The site on this flavodoxin-like domain-containing protein from Chloroflexota poses a mixed chemical problem. Leucine and phenylalanine side chains share a helical surface with charged residues, and the neighboring loops offer methionines, a tryptophan and bare backbone. A binder has to cover the greasy parts without stranding polar groups away from water.

Target sequence: MSNKILVTYASRFGSTAGVAEAIGKTLAEQGLTVEVLPMKEVKDLSAYQAVVAGSAINGGAWLPEAMQFVQAHQAELRVKPFAAFLVCMTLSMKNGEQYRSHVTTWMDPVRALVKPVSEGLFAGALDIGKIPSFSDRLKFRLSVLFGAWKEGDHRDWNSIRAWAAALPPLLSA

Starting minibinder, 66 residues with three helices: SLPAARRSYEIAAGQFARDGAITEREARRAVEVAMHKITGTMNEADRRVEPLIQEKIAAYSVRRNQ

Folding the sequences together gives this model.
Amino acid sequence: MSNKILVTYASRFGSTAGVAEAIGKTLAEQGLTVEVLPMKEVKDLSAYQAVVAGSAINGGAWLPEAMQFVQAHQAELRVKPFAAFLVCMTLSMKNGEQYRSHVTTWMDPVRALVKPVSEGLFAGALDIGKIPSFSDRLKFRLSVLFGAWKEGDHRDWNSIRAWAAALPPLLSA
Amino acid sequence: SLPAARRSYEIAAGQFARDGAITEREARRAVEVAMHKITGTMNEADRRVEPLIQEKIAAYSVRRNQ
Repeated sequence: MSNKILVTYASRFGSTAGVAEAIGKTLAEQGLTVEVLPMKEVKDLSAYQAVVAGSAINGGAWLPEAMQFVQAHQAELRVKPFAAFLVCMTLSMKNGEQYRSHVTTWMDPVRALVKPVSEGLFAGALDIGKIPSFSDRLKFRLSVLFGAWKEGDHRDWNSIRAWAAALPPLLSA
Repeated sequence: SLPAARRSYEIAAGQFARDGAITEREARRAVEVAMHKITGTMNEADRRVEPLIQEKIAAYSVRRNQ
């Protein structure tokens, strides 16, 4: 009955939420019925024909709550089209593109649970003032001074929209 | 202030050294480069070492913080 697509995410600082919203908007512009929700608000998957799920990266992995979501819904995700994305600061670094082959390995735990039909790897945003730890703020400030990081929004909206625009044939069962 | 800035850089560089991103010697050098950078007094040696320290901090960030 429904061509309803879930776009769901886990985010700590908001940049991943913005990526998820852009994906959802792009899919809706393609004529799909799309719901964008934080993972904590998803009750079950029975209403959705396909799922796009993504997480911020911490310690080279999806957030624990995002991995728990995939684990909890593993059986259902295996019988629906499932696309996955990540948002990481590593791709925001100077020369971040040289790390793509490393970043893609961070999807391995997700792949072990449910094989995605497509994977998106995206840069995030750095706002040092929002980091709660004083020690971490100082480390990031020194890192920016040395040019290892650049503060600001590094999300490549054209790449995000292009990835999402290519999803619809893959999200059809 | 300049003394407060130095203390902040010492804390950050020291933490990078304790985490193994850079050596203690590199941490002391990083503090001096940082101070010269914010005061506009960087010399040729500073400019040579800055990208080496940057590269180590970046590599550490890839391994840890993503």

All structures here are computer models, and all effects on binding are predicted from them rather than measured. Each trial mutates the best binder so far, called the template.

## Trial 1: A12D

Were the binder to take on A12D, the predicted result would be a large loss of binding. In helix 1, A12 nestles against target L138, K139 and L142. The aspartate variant cannot be placed reliably, so its contacts are unknown, but burying a carboxylate between leucines is probably costly. The template keeps alanine.

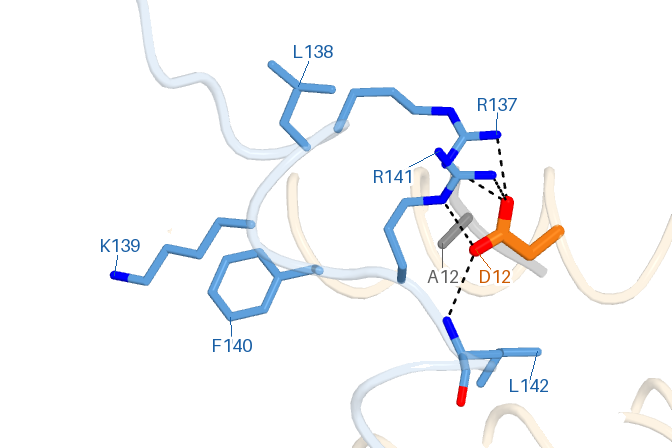
A12D, with the old side chain in gray, the new one in orange and target residues, including L138, K139 and L142, in blue. These views use one predicted model apiece and draw its polar contacts as dashes; a bond that most other predictions lack is treated as absent in the text.

## Trial 2: N65G

The N65G variant's predicted affinity increases. In the binder's C-terminal loop, N65 only grazes target I57, N58 and G59, whereas glycine hydrogen-bonds backbone to backbone with target G59 and G60. Having no side chain plausibly lets the loop bend and approach more closely. N65G enters the template.

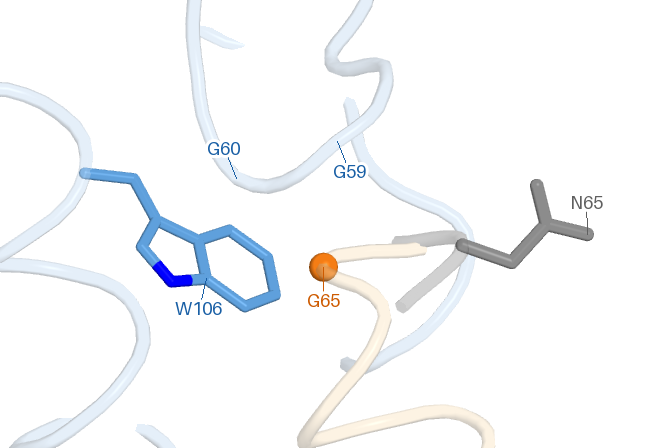
N65G near target G59, G60 and W106, with the old binder overlaid on the new pose.

## Trial 3: A30V

With A30V in place, modelled binding is about the same as the template's. In helix 2, valine keeps alanine's contact with target F146 and also reaches L142. Binder A34 meets F146 too, but binder K37 loses its hydrogen bond to the target L145 backbone, perhaps offsetting the added packing. Alanine stays.

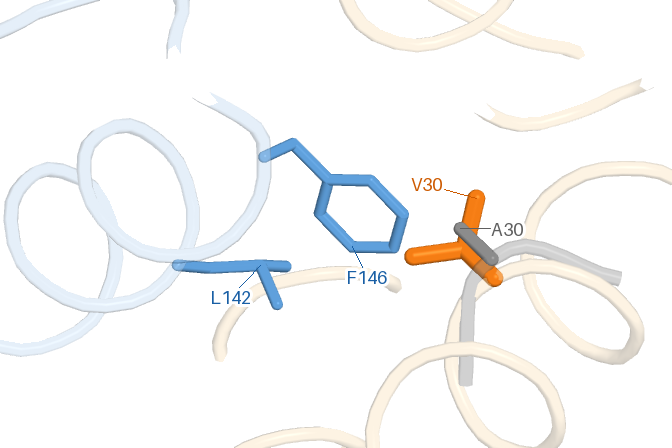
A30V beside target L142 and F146.

## Trial 4: I57Q

The computed binding call for I57Q is no change. This helix 3 isoleucine rests on target S143 and A148, and glutamine retains only S143. Binder A58 picks up target M93, while binder A30 leaves target F146. The position appears to tolerate a polar side chain, but the template keeps isoleucine.

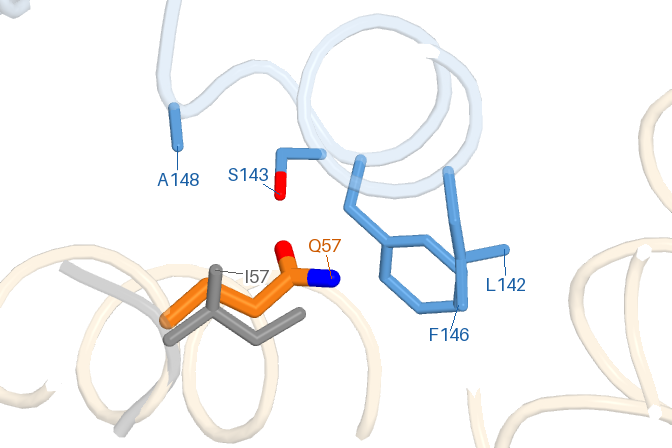
I57Q among target L142, S143, F146 and A148.

## Trial 5: A30F

If A30F is made, the binder is expected to bind equally well. Despite its size, phenylalanine only brushes target F146, which alanine contacts directly. Binder A34 gains target F146 and binder S61 gains target T90 and M93, while binder Q54 loses its hydrogen bond to target G147 and its contact with A148. The ring seems merely to redistribute contacts and is not kept.

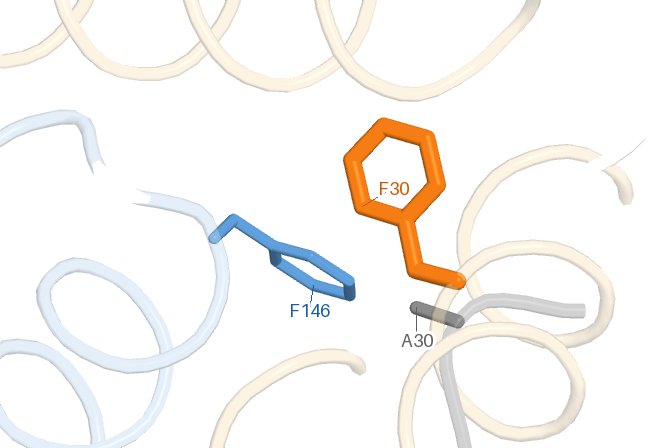
A30F next to target F146.

## Trial 6: A12Q

Were the binder to adopt A12Q, predicted binding would fall sharply. Glutamine still touches target K139 and L142 and adds a hydrogen bond to the K139 backbone, but both it and binder I11 lose target L138. Together with A12D, this suggests a snug spot that suits a small nonpolar residue, although size and polarity are not tested separately. A12 remains.

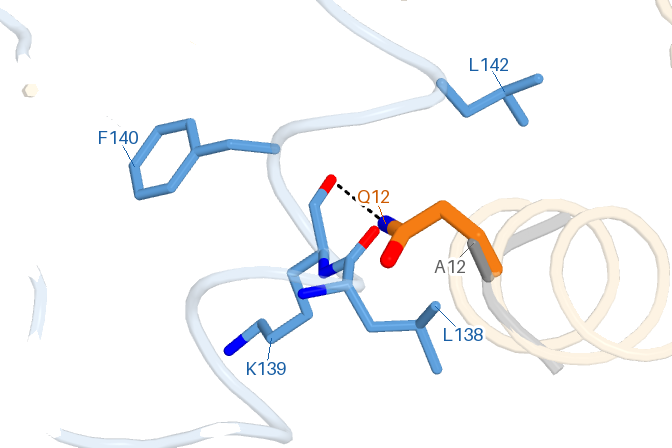
A12Q with target L138, K139, F140 and L142.

## Trial 7: Q15L

The Q15L variant's computed affinity is maintained. Like glutamine, leucine in helix 1 lies against target K139, and it also reaches S135. Binder A12 meanwhile loses touch with K139, so the exchange looks even. Glutamine stays.

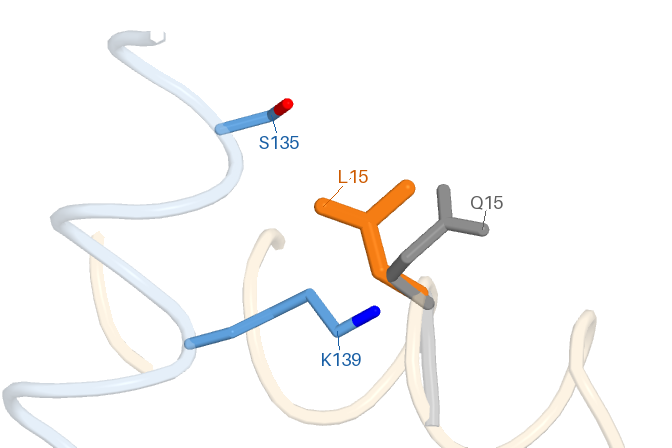
Q15L near target S135 and K139.

## Trial 8: Q66V

With Q66V in place, predicted binding roughly matches the template's. The binder's last residue keeps its backbone hydrogen bonds with target M89 and T90, and valine adds packing against M89 and W149. The backbone, common to both residues, probably matters more than the side chain here. Q66 is retained.

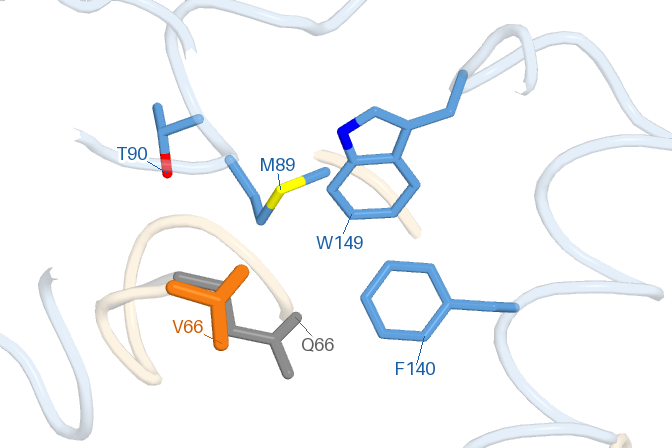
Q66V among target M89, T90, F140 and W149.

## Trial 9: E50R

For E50R, the modelled binding call is no change. In helix 3, both glutamate and arginine lean on target F146. Arginine also hydrogen-bonds to the target L145 backbone, but binder K37 gives up its own bond there, and binder A34 replaces I38 against L145. One donor apparently substitutes for another, and the template is unchanged.

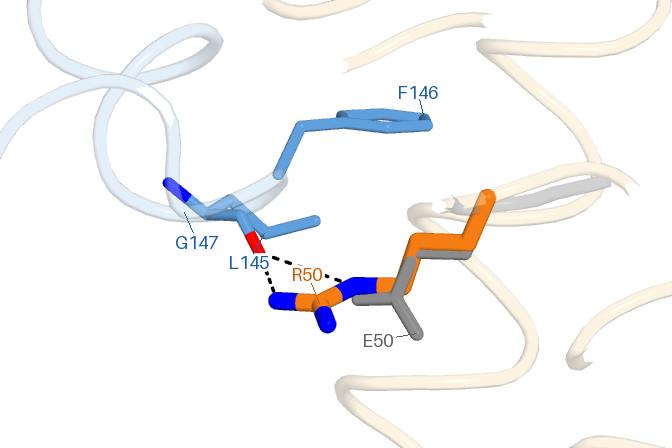
E50R beside target L145, F146 and G147.

## Trial 10: E50F

If E50F is made, the binder is predicted to bind just as well. The ring takes over glutamate's contact with target F146, which binder I57 now also touches. At target L145, binder A34 gains contact while the binder's K37 hydrogen bond and I38 packing disappear. Extra hydrophobic surface brings no evident net benefit, so E50 stays.

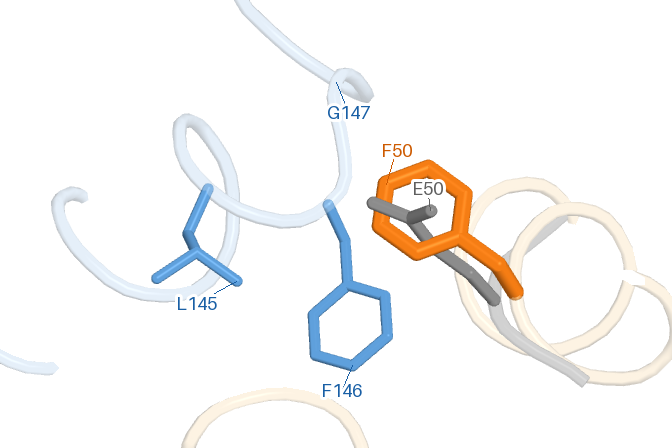
E50F near target L145, F146 and G147.

## Trial 11: A58M

Were the binder to take on A58M, the computed result would be an improvement in binding. From helix 3, alanine scarcely reaches target M93 and A148, while methionine settles against both and against K94. Its long, flexible side chain plausibly buries enough surface to outweigh the packing lost between binder Q54 and target F146, and between binder I57 and target S143 and A148. A58M joins N65G in the template.

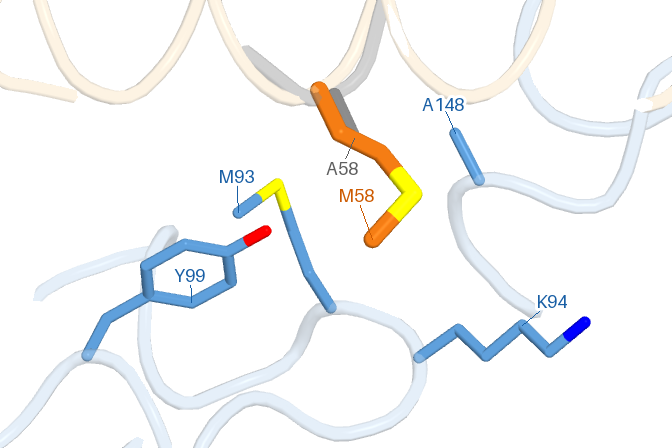
A58M among target M93, K94, Y99 and A148.

## Trial 12: E50W

The E50W variant's predicted affinity holds level. Tryptophan covers target L145 as well as glutamate's partner F146, and binder I57 regains target S143. However, binder K37 loses its bond to L145 and binder Q54 leaves target A148. These shifts may cancel, and the mutation is not carried forward.

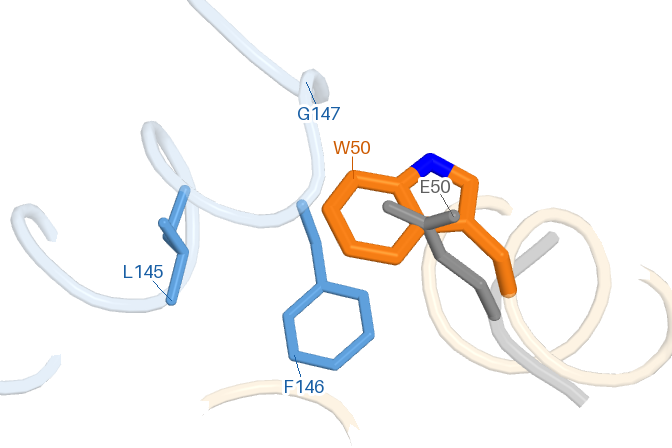
E50W with target L145, F146 and G147.

## Trial 13: S61W

With S61W in place, modelled binding is stronger than the template's. Serine in helix 3 touches only target W149, whereas tryptophan spans target K139, F140 and W149 and hydrogen-bonds to S143. An indole offers a broad nonpolar face and an NH donor, which likely suits this mixed patch. Binder Q15, I57 and Y60 gain packing, while A12 and Q54 lose some. S61W enters the template.

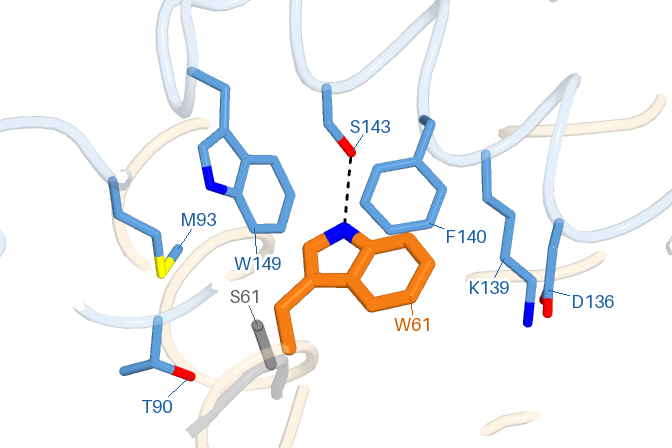
S61W among target residues including K139, F140, S143 and W149.

## Trial 14: A13L

The predicted binding call for A13L is no change. In helix 1, leucine turns alanine's glancing approach to target L142 into a full contact. Binder A34 replaces A30 on target F146, and binder Q15 slips off target S135, possibly cancelling the gain. A13 stays.

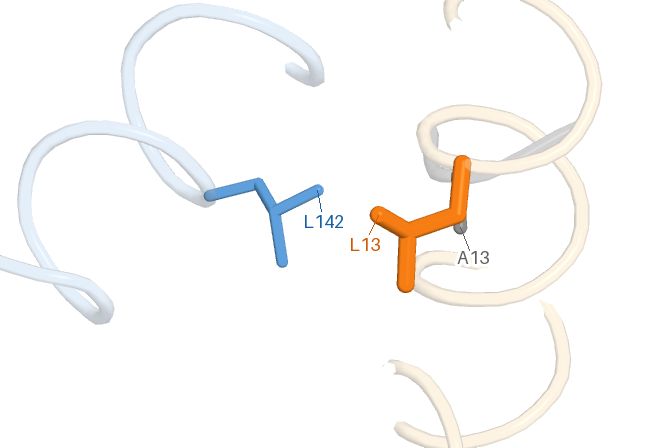
A13L next to target L142.

## Trial 15: E50K

If E50K is made, binding is expected to be equally good. Lysine preserves glutamate's contact with target F146, and binder Q54 returns to that ring, but binder K37 loses its bond to target L145. As with arginine, reversing the charge seems to matter little. The template keeps glutamate.

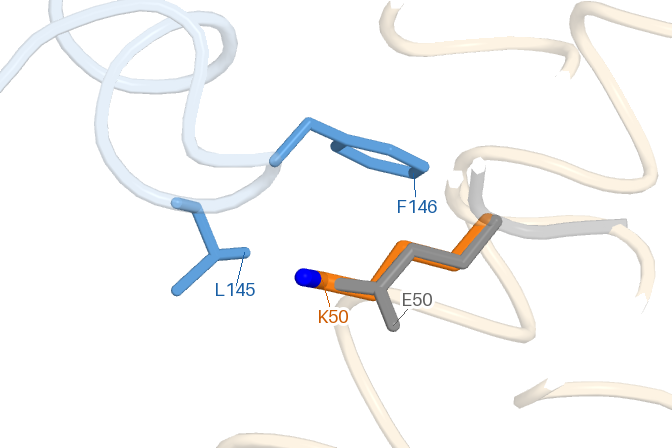
E50K beside target L145 and F146.

## Trial 16: A30T

Were the binder to carry A30T, predicted binding would not change. Threonine behaves like the similarly shaped valine, adding target L142 to alanine's F146 contact. Again binder A34 gains F146 and binder K37 loses its bond to target L145, suggesting the same even trade. Alanine remains.

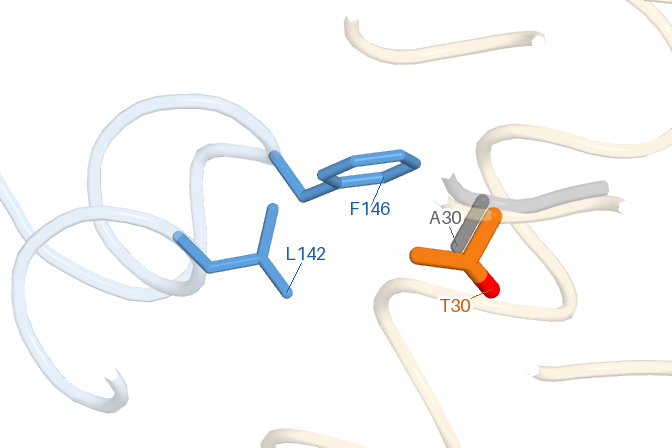
A30T near target L142 and F146.

## Trial 17: Y9E

The Y9E variant's modelled affinity is maintained. The helix 1 tyrosine lies across target L142 and L145, which glutamate hardly reaches, and binder K37's bond to L145 also goes. The contacts do not explain why these losses cost so little. Y9 is kept.

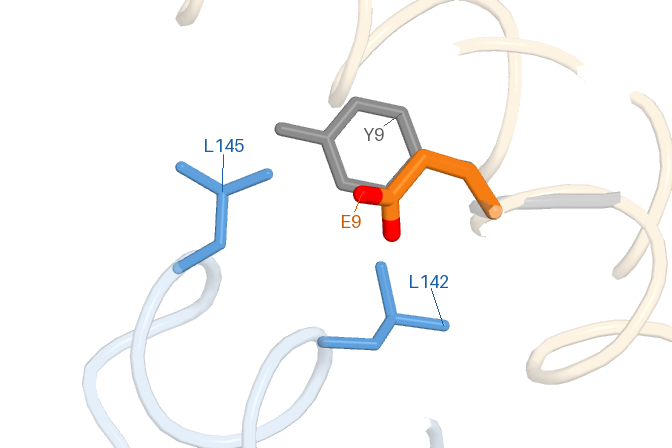
Y9E with target L142 and L145.

## Trial 18: I11V

With I11V in place, computed binding is about level with the template's. Both side chains contact target L138 from helix 1, and no other contact shifts, so isoleucine's extra carbon appears dispensable. The template is unchanged.

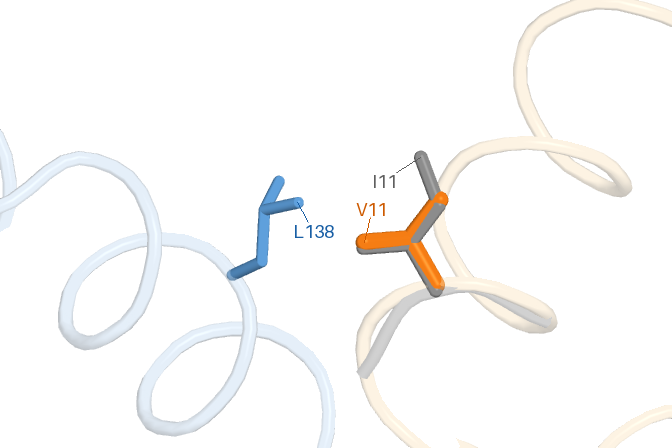
I11V beside target L138.

## Trial 19: F16L

The predicted call for F16L is no change in binding. Phenylalanine in helix 1 meets target K139 and L142, while the smaller leucine keeps only K139. A new hydrogen bond between binder Q66 and target N58 may compensate. F16 stays.

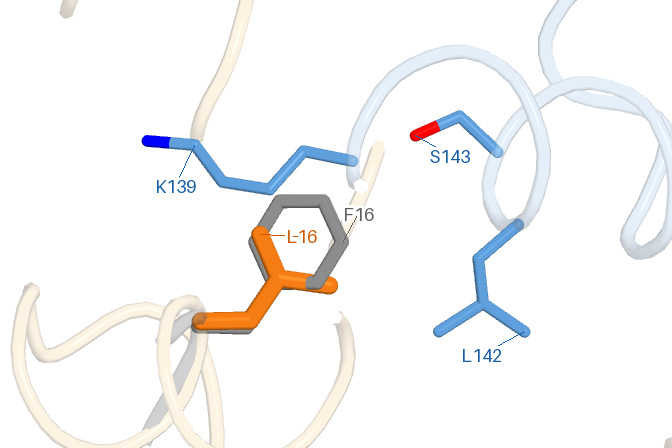
F16L near target K139, L142 and S143.

## The best design and what the target wants

The best design combines N65G, A58M and S61W. Its interface is modelled with confidence, and it is predicted to bind far better than the starting design.

Final sequence: SLPAARRSYEIAAGQFARDGAITEREARRAVEVAMHKITGTMNEADRRVEPLIQEKIMAYWVRRGQ

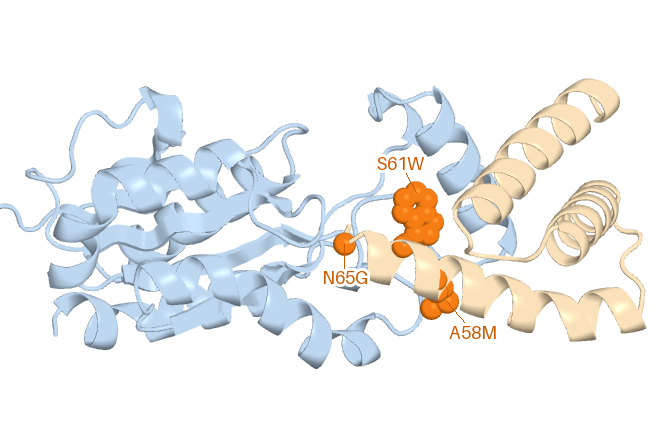
The final complex, with the target in pale blue, the binder in pale orange and side chains that differ from the start as orange spheres.

The predictions favor small residues where the chains come close and large ones where there is surface to reach. On the binder, that means alanine at 12 against target L138 and L142, and glycine at 65 for backbone pairing with target G59 and G60. It also means a long nonpolar methionine at 58 against target M93, K94, Y99 and A148, and tryptophan at 61 to cover target K139, F140 and W149 while bonding to S143.

Around these positions, binder A30, V33, I38 and I53 cover the target's L145 and F146 patch. Binder D19 and R64 form salt bridges with target K139 and D136, respectively, though neither bridge is tested. Binder positions 9, 11, 13, 15, 16, 30, 50, 57 and 66 tolerate the substitutions tried without predicted gain, and added bulk at 30 or 50 mostly trades one contact for another. What the predictions clearly disfavor is a larger polar or charged side chain at binder position 12.